Client: The target is a MarR family winged helix-turn-helix transcriptional regulator from Lacticaseibacillus: MNLGEDDQIVDKIFQVSQSEKNVIHRQLKTFGLNAIQARALNFIADHPGTIQKSLSEHLGKPGATTTNILKVLETSGLIVRRVQETNERQKQLYLSPAGQETAAAVRQIFIEMENRIRSLLAKNEQDLLLRLLDQVQAGLANAQ

The starting design is a 72-residue minibinder: MSAEEKLEEFLEKIEEKNPDDPEQVEQLRRIVEEGGFFSDEDEVEVVLQVYGFSPEEVEELAKELVAVGREM

Backbone model:
């Protein structure tokens, strides 16, 4: 533990991110999902007929990771794959009826997290926080 | 115990449970070594589920493995 610099921005961003993940993780467990599985499910909900490549790009994960996520979601009965007539390697992804219900519930979990965070801050503080986080994110993306 | 020794001990436990699937052990090792400090618990959980661990088992196992990766 580094006790010399108690309020470093790097440490605070990490701690807030971990706190958010812990809350969402507990809620997602009631549906048998973790956060990356939930993100994948919601992407397919928003883009019916999408393919694995588009999902990998959305998640920022390699194809092997995405393949494993899809195997779990399919085994859980939440998605179905349909073969394209002209390209059997690019199966289209759709939610099953159970997947549609689960995706709606997952969306509510994220909405409630957003509302919880906003309730901790005054409106002007919410707006300032968003701008500051956008500024930091843009600066870090350009530094590479 | 070094982080590398902790990883091997963990992987031995996994191998004892599924002795006929060495690919599973190597996939987990790769994820931990490539992820290091930023190893992703969710990704580890997915891999464990693909290889047959129950949802109840994977949370604790993934936390242990990620903690090891963060020390490497």
């Amino acid at each position: 533990m580094n006790l010399g610099e108690d309020d470093q921005i790097v440490d605070k961003i990490f701690q807030v991110s971990q706190s958010e993940k812990n809350v969402i993780h507990r809620q997602l467990k009631t549906f048998g999902l973790n956060a990356i599985q939930a993100r994948a499910l919601n992407f397919i909900a928003d883009h019916p007929g999408t393919i694995q490549k588009s999902l990998s790009e959305h998640l920022g994960k390699p194809g092997a990771t995405t393949t494993n996520i899809l195997k779990v979601l399919e085994t859980s009965g939440l998605i179905v794959r349909r073969v394209q007539e002209t390209n059997e390697r690019q199966k289209q992804l759709y939610l099953s009826p159970a997947g549609q219900e689960t995706a709606a519930a997952v969306r509510q979990i994220f909405i409630e997290m957003e509302n919880r965070i906003r309730s901790l801050l005054a409106k002007n503080e919410q707006d300032l926080l968003l701008r500051l986080l956008d500024q930091v994110q843009a600066g870090l993306a350009n530094a590479q | 115990m070094s982080a590398e020794e902790k990883l091997e001990e963990f992987l031995e436990k996994i191998e004892e449970k599924n002795p006929d699937d060495p690919e599973q052990v190597e996939q987990l090792r790769r994820i931990v070594e490539e992820g290091g400090f930023f190893s992703d618990e969710d990704e580890v959980e997915v891999v464990l589920q693909v290889y047959g661990f129950s949802p109840e088992e994977v949370e604790e196992l993934a936390k242990e493995l990620v903690a090891v990766g963060r020390e490497m």

Where do they meet?

Consultant: Mainly along the binder's third helix. Its D42 and E45 hydrogen-bond around target N34, while V46, Q49 and V50 cover a patch including target Q37, N68, I69, K71 and V72. Binder D40 and E43 form salt bridges with target K61, and binder E59 with target K29. These structures, like every gain, loss or tie, are computed rather than measured.

Client: Assuming the E43N/Q49M variant were built, would it beat the starting design at binding?

Consultant: Probably not; it is predicted to fall far short. Asparagine removes the charge facing target K61, and methionine replaces the glutamine against target V72. No reliable pose emerges, so blaming the lost salt bridge is only an inference.

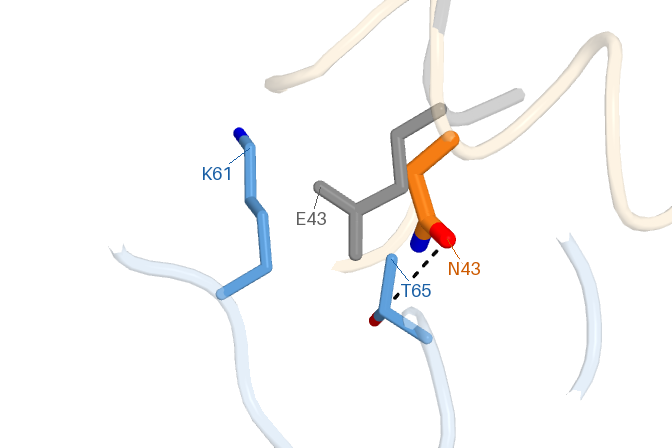
E43N beside target K61 and T65, with the old side chain gray, the new one orange and target residues blue. Dashes in these pictures mark polar contacts in a single prediction; the text goes by what most predictions agree on, which may be fewer bonds.

Client: Would E45L/V46R outcompete the incumbent, our best design so far?

Consultant: No, it is expected to lose heavily, with no dependable pose. Leucine cannot reproduce E45's hydrogen bond to target N34, and arginine may be too large for valine's place among target Q37, N68 and I69.

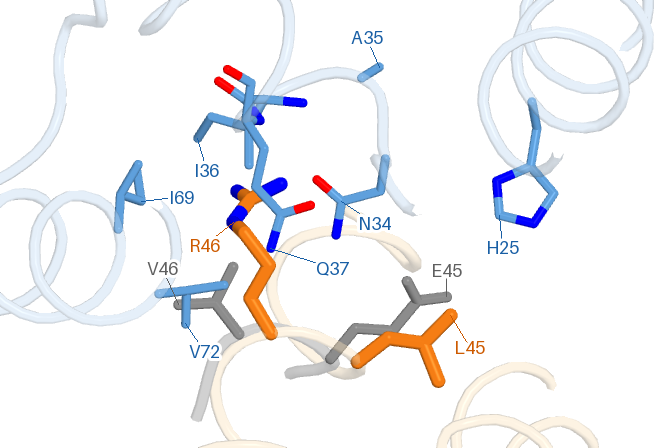
E45L/V46R laid onto the earlier pose, near target N34, Q37 and I69.

Client: Is binding lost with V50L/L61Y?

Consultant: No, the prediction is a gain, making this the incumbent. Leucine keeps valine's contacts with target N68 and K71 and also reaches V72. Binder Q49 gains a hydrogen bond to target Q37, while E59 loses one to target H25. The added packing may help, but Y61, without lasting target contact, could contribute indirectly.

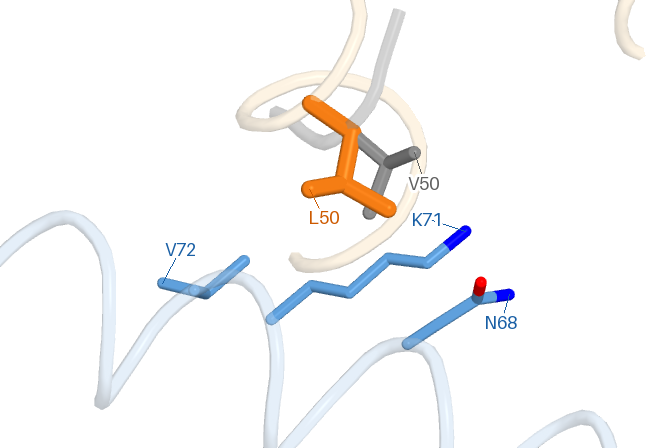
V50L against target N68, K71 and V72.

Client: Tell me whether D40E/E43A leaves binding better or worse than the incumbent's.

Consultant: Far worse, as modelled, and the pose becomes uncertain. Alanine cannot supply E43's salt bridge to target K61 or hydrogen bond to target T65. D40E keeps its charge but lengthens K61's other partner, so either substitution might disturb that pairing.

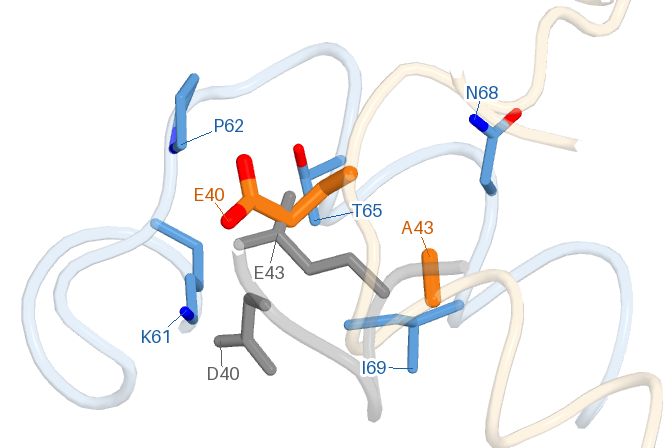
D40E/E43A near target K61 and T65.

Client: If E45M/V46I were built, would it beat the incumbent?

Consultant: Probably not; predicted binding drops sharply, without a convincing pose. Methionine forfeits E45's hydrogen bond to target N34 and its current salt bridge with target K29. Isoleucine adds bulk beside target Q37, N68 and I69, though its own effect cannot be separated.

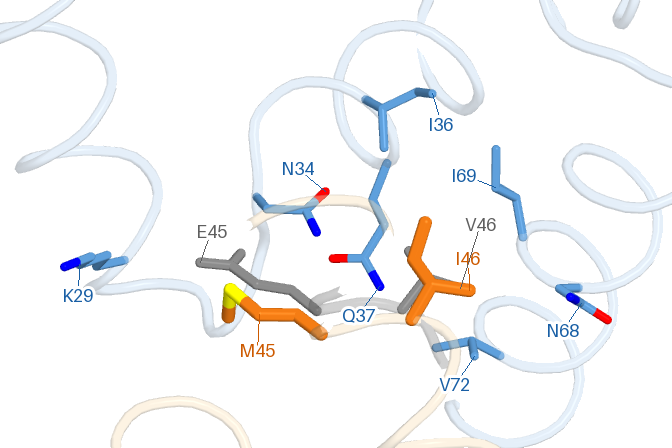
E45M/V46I near target K29, N34, Q37, N68 and I69.

Client: Would F37Y/S39V outcompete the incumbent?

Consultant: Yes, it is predicted to, and both substitutions carry forward. Neither loop position held a target contact before. Now Y37 rests against target L3 and F14, though V39 stays unengaged. Binder F38 also meets F14, and D40 and D42 gain salt bridges with target K21, suggesting that the whole loop sits more favorably.

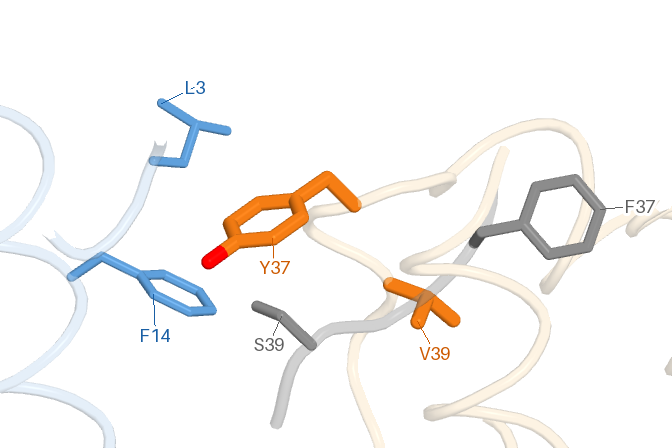
F37Y/S39V near target L3 and F14, with the old binder laid onto the new pose.

Client: Is binding lost with E4K/D21H?

Consultant: No, computed binding is about the same, so the incumbent stays. Position 4 in the binder's first helix and position 21 in a loop make no lasting target contact before or after, which probably explains the tolerance for changed charge.

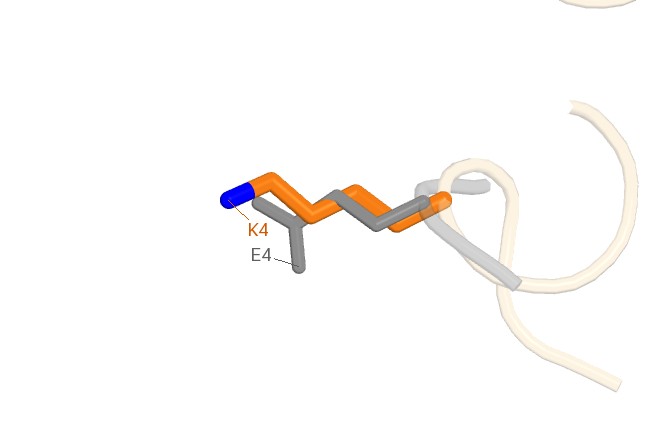
E4K, with no target residue close enough to draw.

Client: Tell me whether D21H/Q27E binds better or worse.

Consultant: Neither; the predictions are about equal, and it isn't kept. Binder position 21 remains unengaged. In the second helix, glutamate preserves Q27's hydrogen bond to target N68, plausibly because either side chain can accept one.

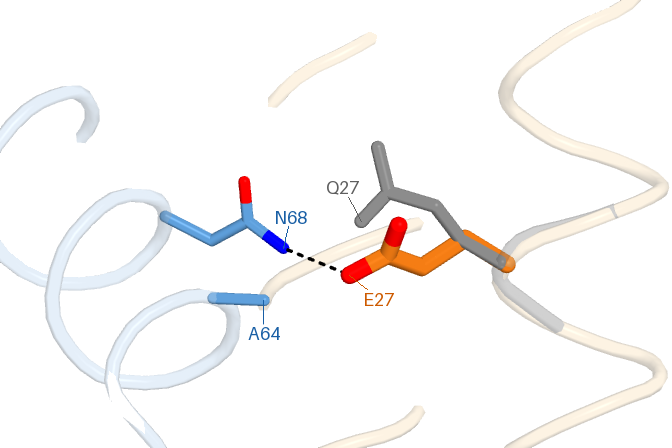
Q27E beside target A64 and N68.

Client: Assuming D42A/L50P were built, would it beat the incumbent?

Consultant: Probably not; expect much weaker binding. No trustworthy pose remains. D42 pairs with target K21 and hydrogen-bonds to the backbone of target A35 and I36, which alanine's side chain cannot do. Proline replaces the leucine against target N68, K71 and V72 and may also distort the third helix.

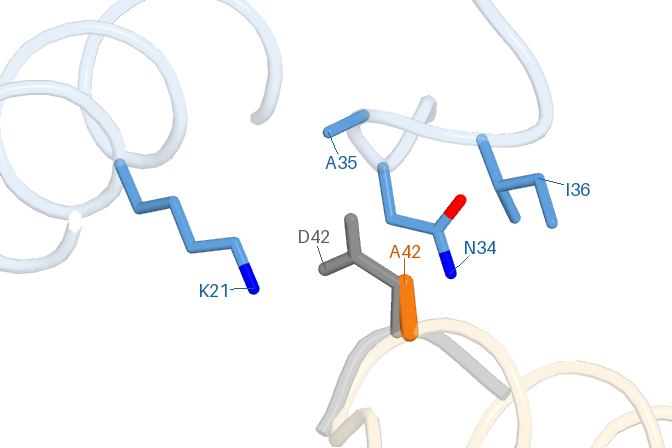
D42A beside target K21, N34, A35 and I36.

Client: Would Y37F/L50V outcompete the incumbent?

Consultant: Plausibly not; they are modelled as evenly matched, so Y37 and L50 stay. Phenylalanine retains target L3 and F14 and adds N2, while valine retains target N68 and K71 but loses V72. Apparently neither the tyrosine hydroxyl nor leucine's reach is essential here, which cautions against crediting them alone for the earlier gains.

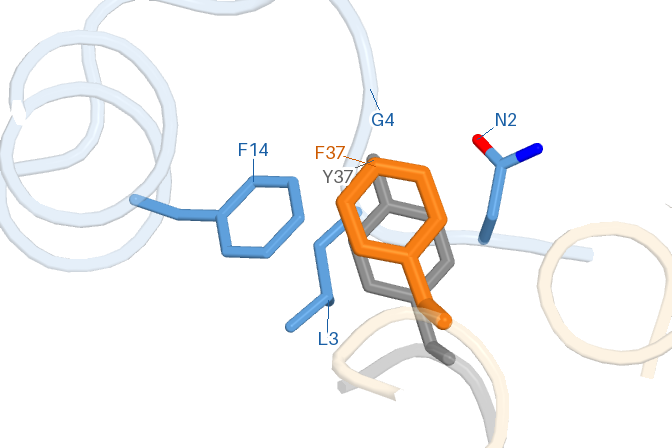
Y37F near target N2, L3 and F14.

Client: Is binding lost with E45F/L50V?

Consultant: Yes, predicted binding declines steeply. Phenylalanine only grazes target N34, where glutamate made a hydrogen bond, and valine again loses target V72. Since L50V is tolerated alongside Y37F, E45F is the likelier cause.

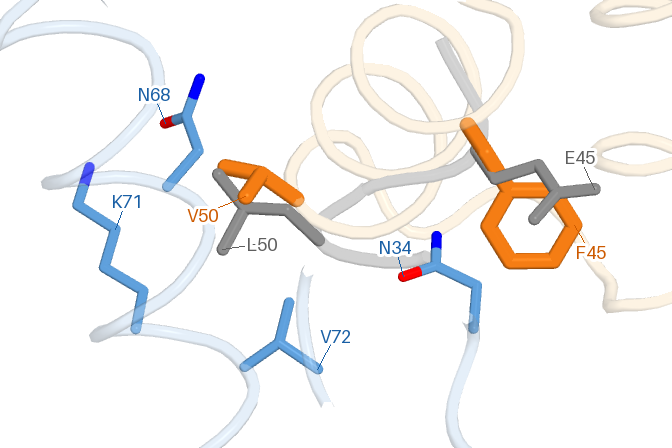
E45F/L50V near target N34, N68, K71 and V72.

Client: Tell me whether L50Q/E59I leaves binding better or worse.

Consultant: Much worse, by prediction. Polar glutamine merely brushes target N68, K71 and V72, where leucine packed, and isoleucine in the fourth helix gives up the salt bridge to target K29. Binder Q24 gains a hydrogen bond to target N68, and Q27 reaches target A64 and T65, apparently without compensating.

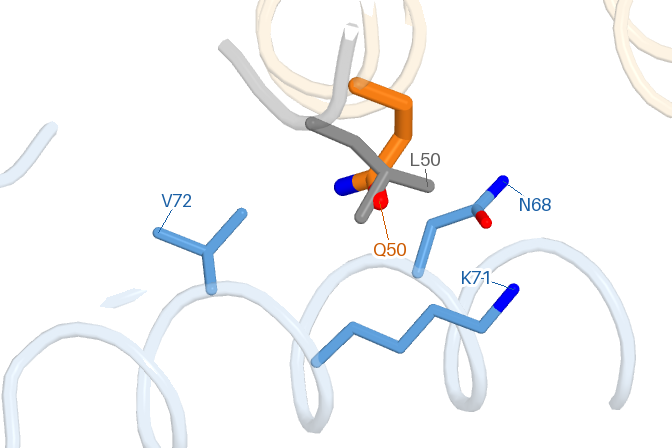
L50Q beside target N68, K71 and V72.

Client: If Y37V/L50T were built, would it beat the incumbent?

Consultant: Probably not; it is computed to fall short. Valine loses the ring's contacts with target L3 and F14, threonine keeps only target N68, and binder D42 loses its bridge to target K21. Both smaller side chains plausibly cover too little surface, despite new contacts from binder Q24 and Q27.

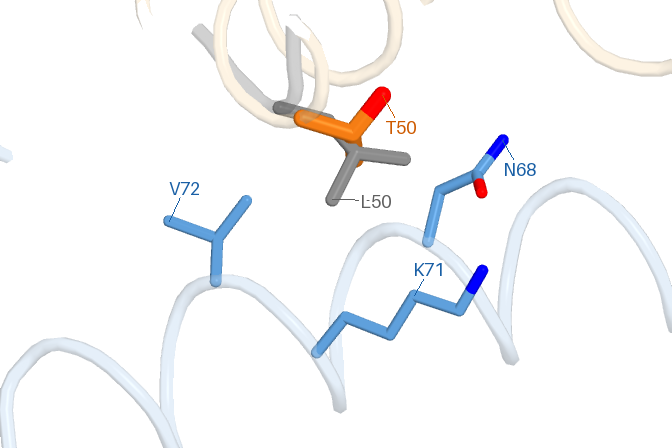
L50T beside target N68, K71 and V72.

Client: Would E45T/L50F outcompete the incumbent?

Consultant: No, it is expected to lose by a wide margin. Threonine hardly reaches target N34, seemingly too short to replace glutamate's hydrogen bond. Phenylalanine keeps target N68 and K71 but, despite its size, misses V72.

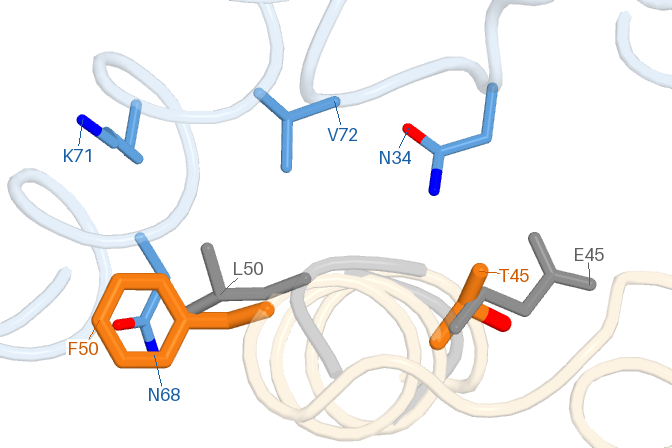
E45T/L50F near target N34, N68, K71 and V72.

Client: Is binding lost with E43V/V46Y?

Consultant: Yes, modelled binding declines severely. Valine cannot make E43's polar bonds to target K61 and T65, and tyrosine may crowd target Q37, N68 and I69. Without a credible pose, both explanations remain tentative.

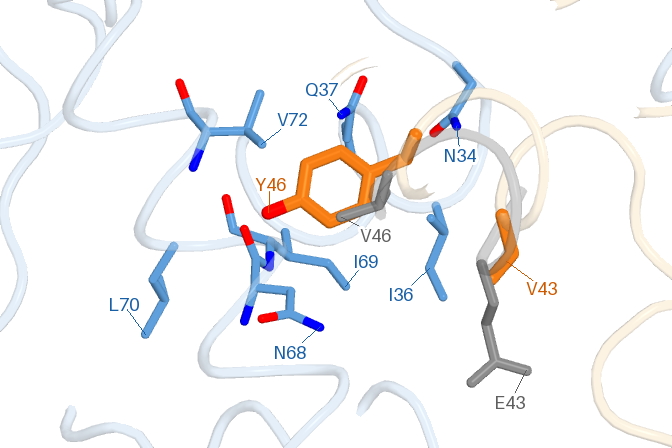
E43V/V46Y laid onto the earlier pose, near target Q37, N68 and I69.

Client: Tell me whether Q24A/V46T binds better or worse.

Consultant: Better, as predicted, and it becomes the incumbent. Threonine is about valine's size and still fits against target N68 and I69, but now hydrogen-bonds to target Q37. Binder Y37 also gains target M1. Position 24 in the second helix has no persistent contact either way, so the new bond is an appealing explanation, though not an isolated one.

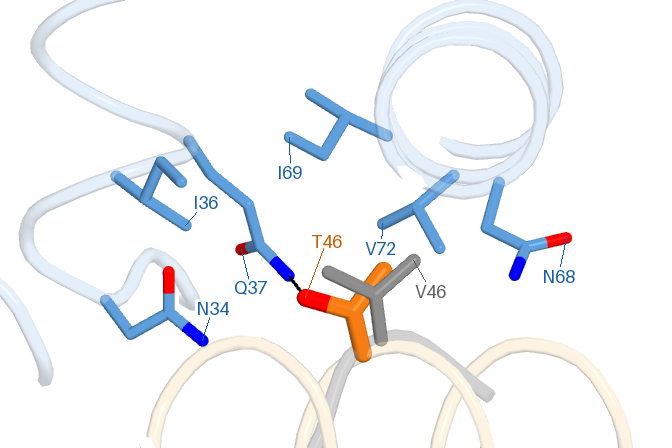
V46T among target Q37, N68 and I69.

Client: Assuming Q49D/E59R were built, would it beat the incumbent?

Consultant: Probably not; the prediction puts it far behind. The shorter aspartate loses Q49's hydrogen bond to target Q37. Arginine loses E59's salt bridge and may be repelled by target K29. Binder Y37 also slips off target F14.

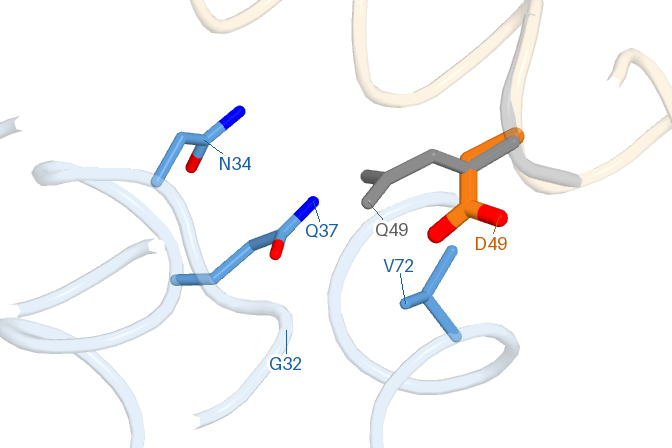
Q49D near target Q37 and V72.

Client: Which design is best overall?

Consultant: The one carrying Q24A/F37Y/S39V/V46T/V50L/L61Y, which has a confidently modelled interface and is predicted to bind far better than the start: MSAEEKLEEFLEKIEEKNPDDPEAVEQLRRIVEEGGYFVDEDEVETVLQLYGFSPEEVEEYAKELVAVGREM

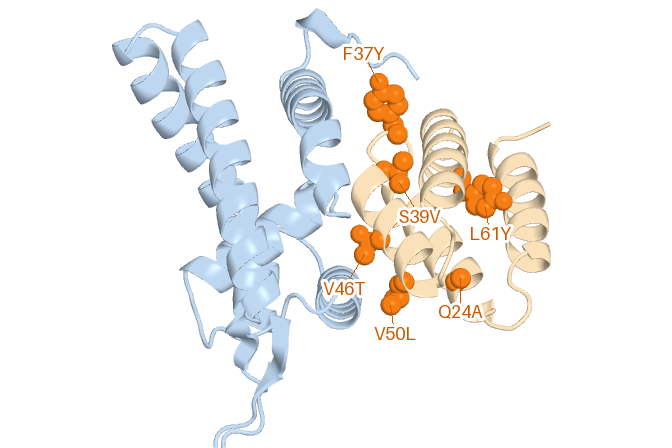
The final complex, with the target pale blue, the binder pale orange and side chains that differ from the start as orange spheres.

Client: What does this target want from a binder?

Consultant: The predictions favor acids facing its lysines: binder D40 and D42 at target K21, D40 and E43 at target K61, and E59 at target K29. They also favor hydrogen bonds from binder D42 and E45 around target N34, and from Q49 and a compact T46 to target Q37. For packing, they favor aromatic rings at binder 37 and 38 against target F14, and leucine or valine at 50 against target N68 and K71.

Avoid removing those acids, enlarging 46, shrinking 37 or 49, or putting a polar residue or proline at 50. Because the substitutions come in pairs, each single-position preference remains an inference.